The target is chloroplastic glutaredoxin-C4 from land plants (Embryophyta), a member of a family of small thiol-disulfide oxidoreductases.

Target sequence: MGMAQSSSSSSRPSDSEQLEEPSKPVMALDKAKEIVASSPVVVFSKTYCPFCARVKRLLAELAASYKAVELDVESDGSELQSALADWTGQRTVPCVFIKGKHIGGCDDTMAMHKGGNLVPLLTEAGAIATPSL

Starting binder, an 80-residue helical minibinder: DEREADRILEEFIELVVARARQLPTDRAKLRLVNAASRDVNEFMRQWYLRNMGWNPRGRRKAQRRRREHRRRVLRALRNQ

This is the structural model for those sequences.
């Protein structure tokens, strides 16, 4: 609002002007999607959640790069968590995305690893560096 | 078995206490503890659902676990 544009309500926002703010749920969903697109691996997390810690430990053991978003630290964390639930059906943390694909929670990530599918996906996403290079 | 639930509860206690100690005010600590308590309840509710099926006993056990967690976290923070 401090940078409010004086466009009429009939104008399209194609000129970078916004006449009305999106609702908080729409803004949180757009933000969640931007975060997911910003990194090969995104873990929506809470700092006090042991299942989040387990996923982070696994990724670190695999030398995988990841971005953690700590929903208990983020000022809009509750809105982000609600948006993730609406978008993915998952209400819990950890909520893991690899290459934009929703993997699931801790159990899902561990099962994918046990099944031999996690490392190839991380490699394809560019999250695991090639050691000889 | 309930030994797995006990181990998970201990992990929640440890991490919640560690995080709360980083917060600057008692109000922020309490807000975190209350939020974490709701997450513990949801986790325990789902755990009992998976292990006992749908029934009121599982819901009551999850509430008891949540109260135990909250009590132990607050005790640990008071002793610091």

The site on the target centres on the loop residue Tyr48 and on Pro50 and Phe51 in the adjoining helix. Around this largely hydrophobic patch lie polar and charged residues, including Lys46, Thr47, Asp72 and Arg91 in loops and Arg54 and Asp107 in helices. All structures and binding outcomes described here are computed, and none is measured. Each candidate is made from the current lead, initially the starting binder, and compared with it.

## Candidate 1: L15F

Leu15, in binder helix 1, rests against the target's Tyr48 and Pro50. With phenylalanine in its place, predicted affinity is essentially unchanged, and the substitution is not kept. The ring retains both contacts and reaches target Ala53, while binder Arg19 gains contact with Tyr48. The position appears to have room for a larger hydrophobic group without benefiting from it.

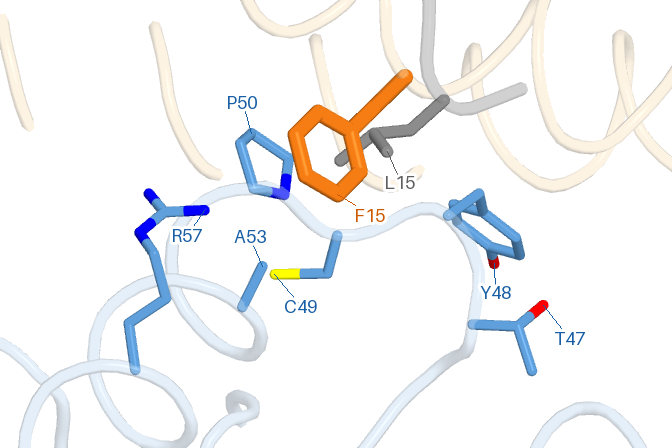
L15F, with the old side chain in gray, the new one in orange and target residues, including Tyr48, Pro50 and Ala53, in blue. Here and below, any dashes link polar atoms that lie close in one sampled model; only those that persist from model to model count as bonds in the text.

## Candidate 2: I8S and L15I

Two residues in binder helix 1 change: Ile8, which lies against target Phe51, and Leu15, which meets target Tyr48 and Pro50. The pair comes out far behind in the prediction and is dropped. Those contacts persist, Ser8 adds a hydrogen bond to target Arg54, and binder Arg50 forms a salt bridge with target Asp108. Less hydrophobic surface at position 8 or altered branching at position 15 could outweigh these gains, but this candidate cannot separate the two.

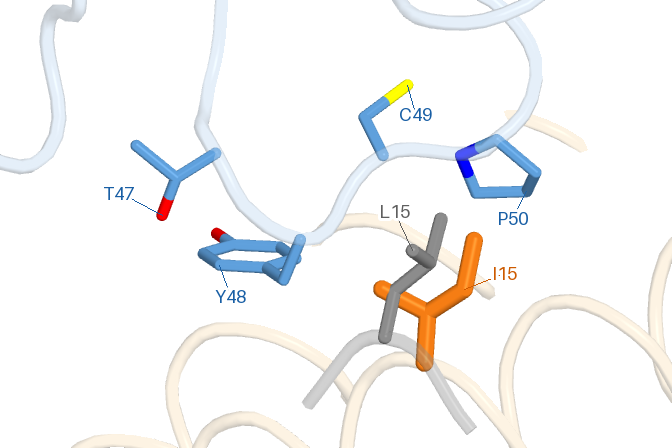
L15I beside target Thr47, Tyr48, Cys49 and Pro50.

## Candidate 3: L32Y

Tyrosine replaces Leu32, which contacts target Tyr48 from binder helix 2. The candidate is predicted to bind more weakly, so leucine stays. Tyr32 keeps the contact and adds a hydrogen bond to target Asp72. That bond may not repay the cost of fitting a bulkier ring and stripping water from the polar groups.

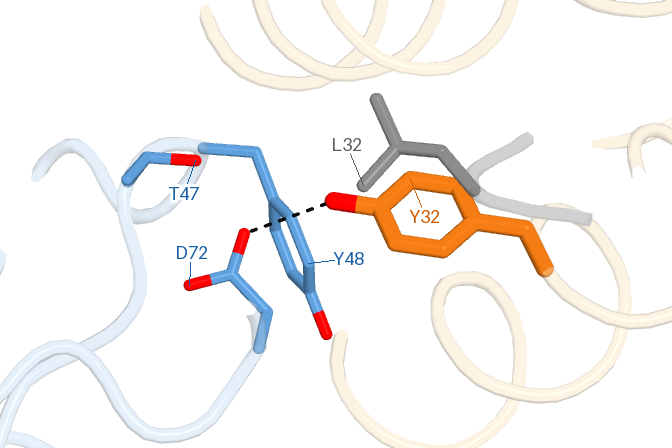
L32Y with target Thr47, Tyr48 and Asp72.

## Candidate 4: D39M

Asp39 in binder helix 2 forms a salt bridge with target Lys46, and it both touches and hydrogen-bonds to target Tyr48. With methionine here, predicted affinity is much lower, and aspartate is retained. The modelled complex is too uncertain for new contacts to be assigned. Methionine has neither the charge nor the hydrogen-bonding strength of a carboxylate, which suggests that these polar interactions help anchor the binder.

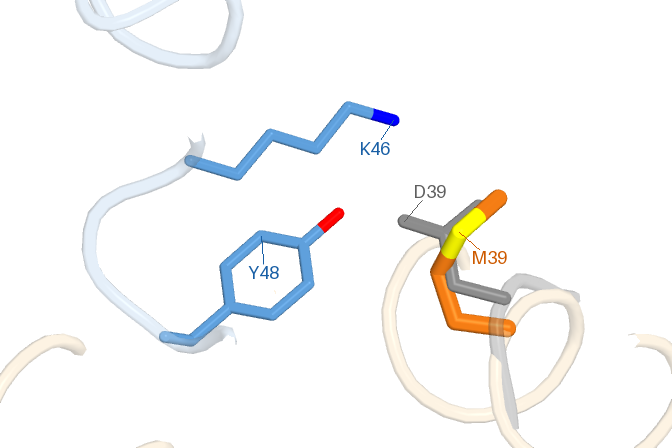
D39M, superimposed on the earlier design's pose, with target Lys46 and Tyr48.

## Candidate 5: G58T

Gly58, in binder helix 3, has no persistent contact with the target and is changed to threonine. This candidate comes out ahead in the prediction and becomes the current lead. Thr58 makes no lasting contact either, so the interface does not explain the gain. Replacing a flexible glycine may steady the binder's own fold.

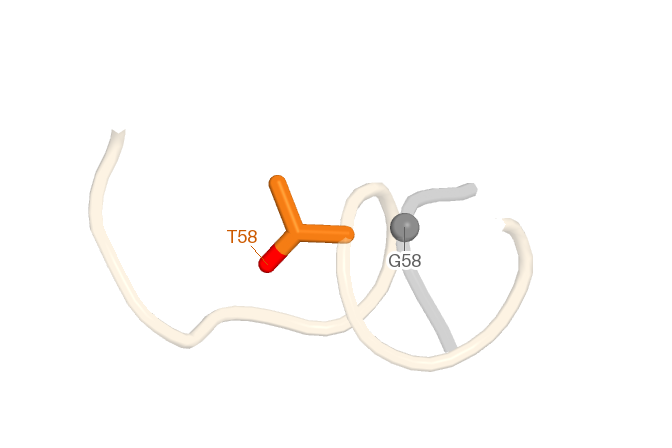
G58T, with no target residue near enough to be drawn.

## Candidate 6: R7F and L15Q

In binder helix 1, phenylalanine replaces Arg7, which has no regular target partner, and glutamine replaces Leu15, which sits against target Tyr48 and Pro50. Predicted affinity is lower, and neither substitution is carried forward. Phe7 only grazes target Arg54, and Gln15 keeps leucine's neighbours. Binder Arg19 gains a hydrogen bond to target Thr47, and binder Phe43 reaches target Cys49. A polar amide on the hydrophobic patch is a plausible cause, although R7F may contribute.

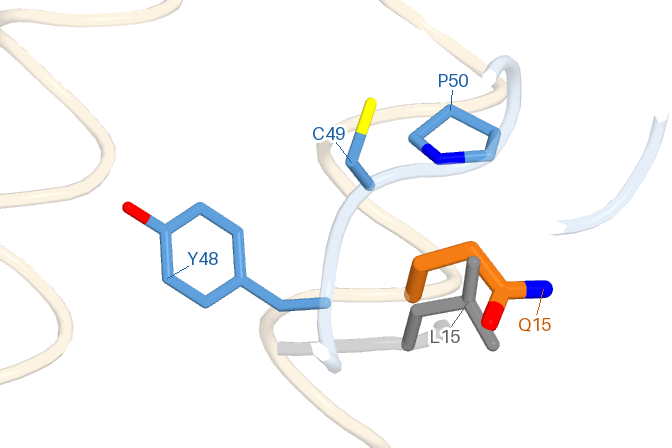
L15Q next to target Tyr48, Cys49 and Pro50.

## Candidate 7: E11L and R19Y

Both substitutions fall in binder helix 1. In the current lead, Glu11 contacts target Pro50 and forms a salt bridge with Arg54, while Arg19 lightly brushes target Thr47, Asp72 and Val73. The candidate is predicted to bind far more weakly and is set aside. It cannot be placed reliably on the target. Losing two charges that complement the edge of the site may be responsible, but the share of each is unknown.

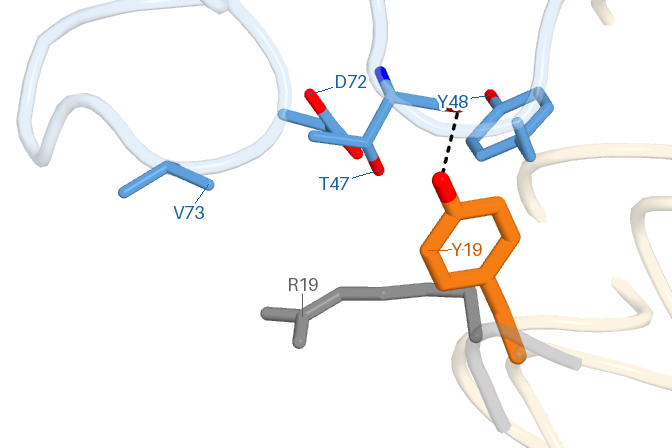
R19Y with target Thr47, Tyr48, Asp72 and Val73.

## Candidate 8: F12V

Phe12 in binder helix 1 spans the target's Tyr48, Pro50 and Phe51. Changing it to valine leaves the candidate behind in the prediction, so phenylalanine remains. Val12 reaches only Pro50. The smaller side chain probably leaves the two aromatic rings of the target less well covered.

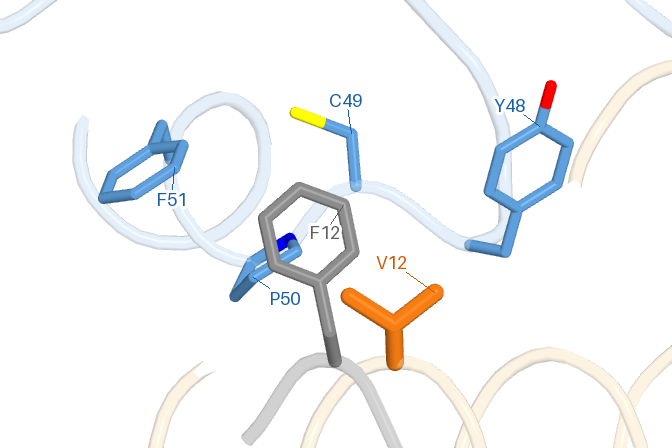
F12V facing target Tyr48, Cys49, Pro50 and Phe51.

## Candidate 9: V16T

Val16, which leans on target Tyr48 from binder helix 1, becomes the similarly shaped but more polar threonine. Predicted affinity is higher, and V16T joins G58T in the current lead. Thr16 makes only glancing contact with Tyr48, so the contacts offer no clear reason for the improvement. The position may lie at the margin of the patch, where a hydroxyl can remain hydrated.

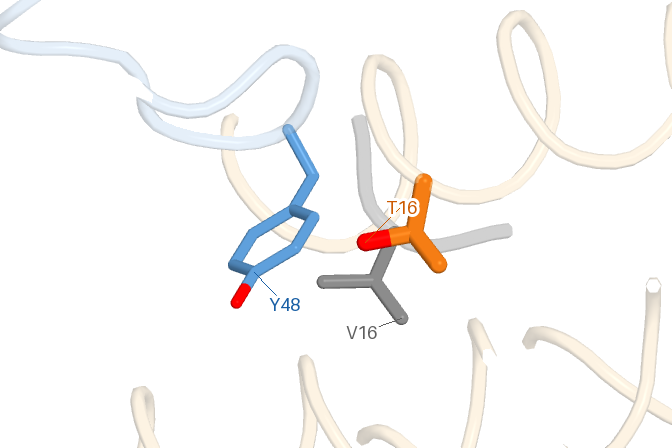
V16T beside target Tyr48.

## Candidate 10: L15I

Binder Leu15, still against target Tyr48 and Pro50, is now changed to isoleucine with no accompanying substitution. The candidate comes out far behind in the prediction and is not kept. Ile15 touches the same residues, but binder Phe12 loses its contact with Tyr48 while binder Ala35 gains one. Branching next to the backbone, which leucine and phenylalanine both lack, probably disturbs the local packing. L15I could therefore account for much of the loss in candidate 2.

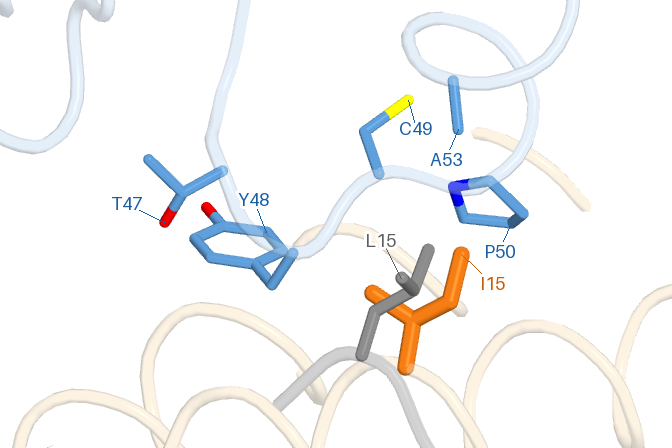
L15I among target residues including Tyr48, Pro50 and Ala53.

## Candidate 11: A36I

Isoleucine replaces Ala36, whose methyl group meets target Tyr48 from binder helix 2. Predicted affinity is much lower, and alanine stays. Ile36 still contacts Tyr48, but binder Leu32 no longer does, and binder Arg19 gains a salt bridge with target Asp72. The added bulk seems to prevent the helix from settling closely against the tyrosine.

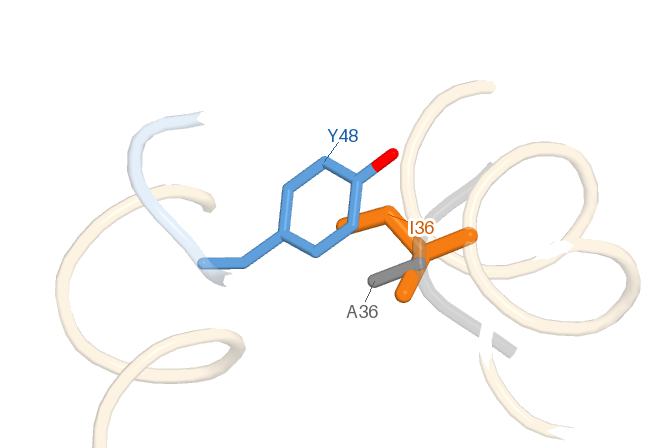
A36I next to target Tyr48.

## Candidate 12: E11I

Glu11 in binder helix 1, which lies against target Pro50 in the current lead, becomes isoleucine. This candidate is predicted to bind far more weakly and is discarded. Ile11 also touches Pro50, so the contacts alone do not explain the loss. Glutamate pairs with target Arg54 in earlier leads, and its charge may matter even when that bridge is not seen. This reading also fits candidate 7.

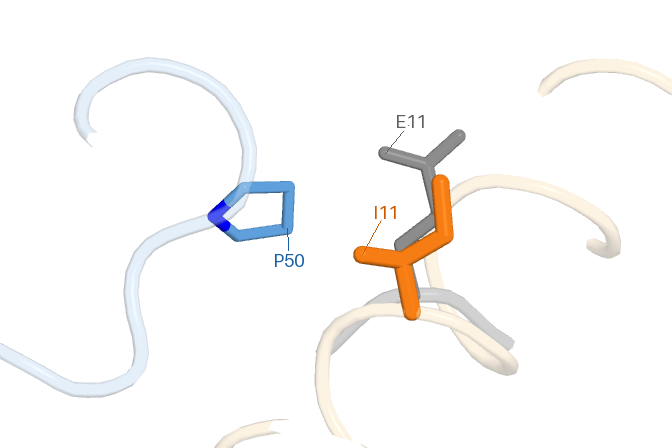
E11I with target Pro50.

## Candidate 13: I8K

Lysine takes the place of Ile8, the helix 1 residue that rests on target Phe51. The result comes out behind in the prediction, leaving the current lead unchanged. Lys8 contacts target Pro50 as well as Phe51. Despite its longer reach, a charged side chain probably suits this hydrophobic surface less well, particularly with target Arg54 nearby.

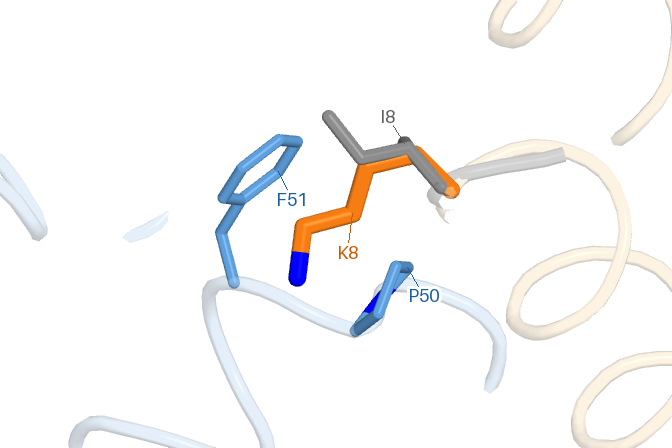
I8K beside target Pro50 and Phe51.

## Candidate 14: R19L and R50I

Two binder arginines become hydrophobic: Arg19 in helix 1, which contacts target Thr47, and Arg50 in helix 2, which forms a salt bridge with target Asp107. Predicted affinity is far lower, and both substitutions are dropped. No dependable binding arrangement emerges. Removing positive charge near the target's aspartates is a likely cause, although neither substitution is tested alone.

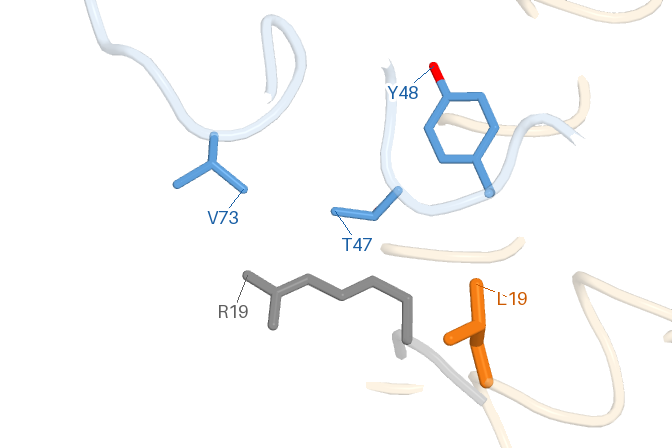
R19L with target Thr47, Tyr48 and Val73.

## Candidate 15: A28E

Ala28 in binder helix 2 has no consistent contact with the target. With glutamate there, the candidate comes out about level in the prediction and is not adopted. Glu28 also finds no steady partner, so its charge probably remains in solvent.

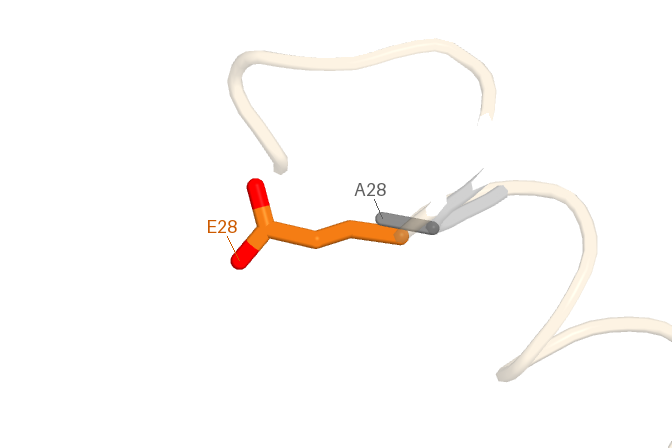
A28E, with no target residue within drawing distance.

## Candidate 16: F43A and R50K

In binder helix 2, alanine replaces Phe43, which lies against target Phe51, and lysine replaces Arg50, the salt-bridge partner of target Asp107. The candidate is predicted to bind more tightly, and both substitutions enter the current lead. Ala43 still touches Phe51, Lys50 preserves the salt bridge, and binder Leu32 gains contact with target Asp72. A smaller residue may let the helix seat better, or lysine may suit the ion pair, but the gain can be assigned only to the combination.

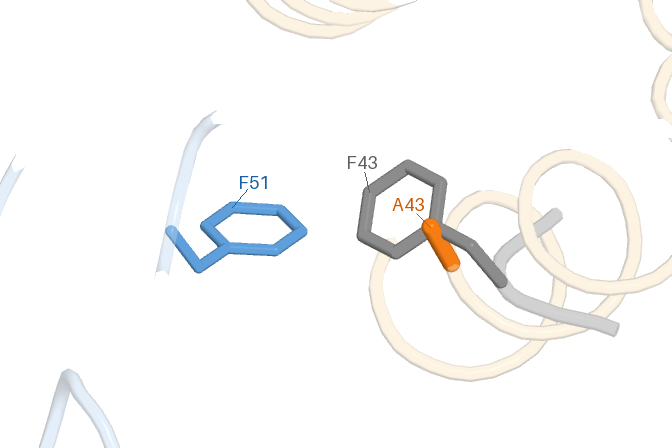
F43A facing target Phe51.

## Candidate 17: L49E

Leu49 in binder helix 2, which makes no sustained target contact, becomes glutamate. Predicted affinity is about the same, and the current lead stands. Glu49 likewise stays clear of the interface, which probably explains why the added charge matters little.

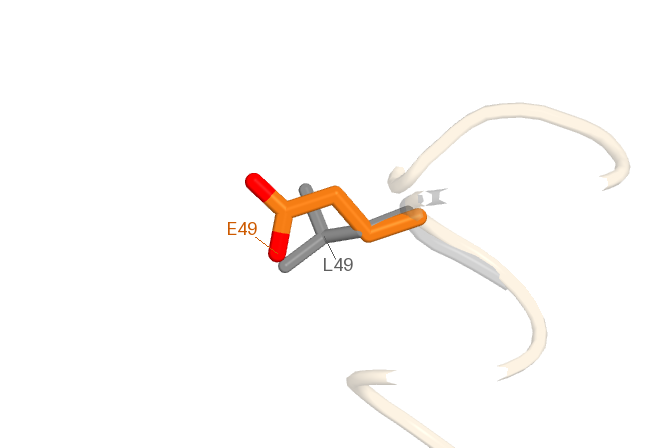
L49E, with no target residue close enough to show.

## The final design and what the site favors

The best design overall is candidate 16, which carries V16T, F43A, R50K and G58T. It comes out far ahead of the starting binder in the prediction, and its interface is modelled with confidence.

Final sequence: DEREADRILEEFIELTVARARQLPTDRAKLRLVNAASRDVNEAMRQWYLKNMGWNPRTRRKAQRRRREHRRRVLRALRNQ

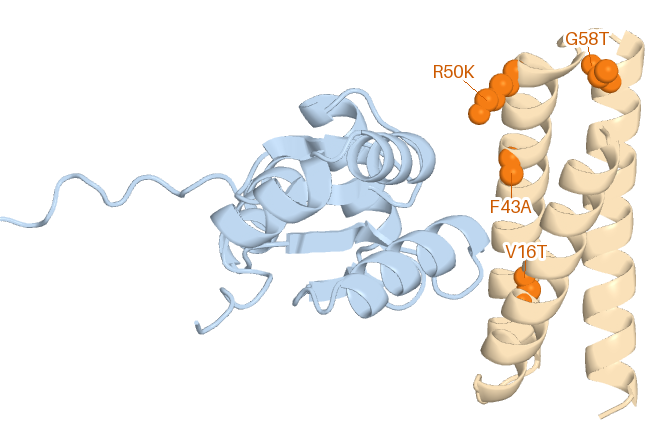
The final complex, with the target in pale blue, the binder in pale orange and the side chains that differ from the start as orange spheres.

The predictions favor a closely fitted hydrophobic face over the target's Tyr48, Pro50 and Phe51. On binder helix 1, this means a nonpolar residue at position 8, a large aromatic at 12, and leucine or phenylalanine at 15, with threonine preferred to valine at 16. On helix 2, it means leucine at 32 and a small side chain at 36. Alanine at 43 is favored in combination with lysine at 50, and away from the interface threonine is preferred to glycine at 58.

Around that face, the predictions favor complementary charges. Binder Asp39 pairs with target Lys46 and hydrogen-bonds to Tyr48, while binder Glu11 and Lys50 pair with target Arg54 and Asp107, respectively. Support for positive charge at binder positions 19 and 50 comes only from paired substitutions, and the bridge from binder Glu42 to target Arg91 is untested.

The changes to avoid, according to the predictions, are hydrophobic replacements for binder Glu11 or Asp39, isoleucine at 15, extra bulk at 32 or 36, a smaller residue at 12 and lysine at 8. An added contact or hydrogen bond does not by itself raise predicted affinity at this site.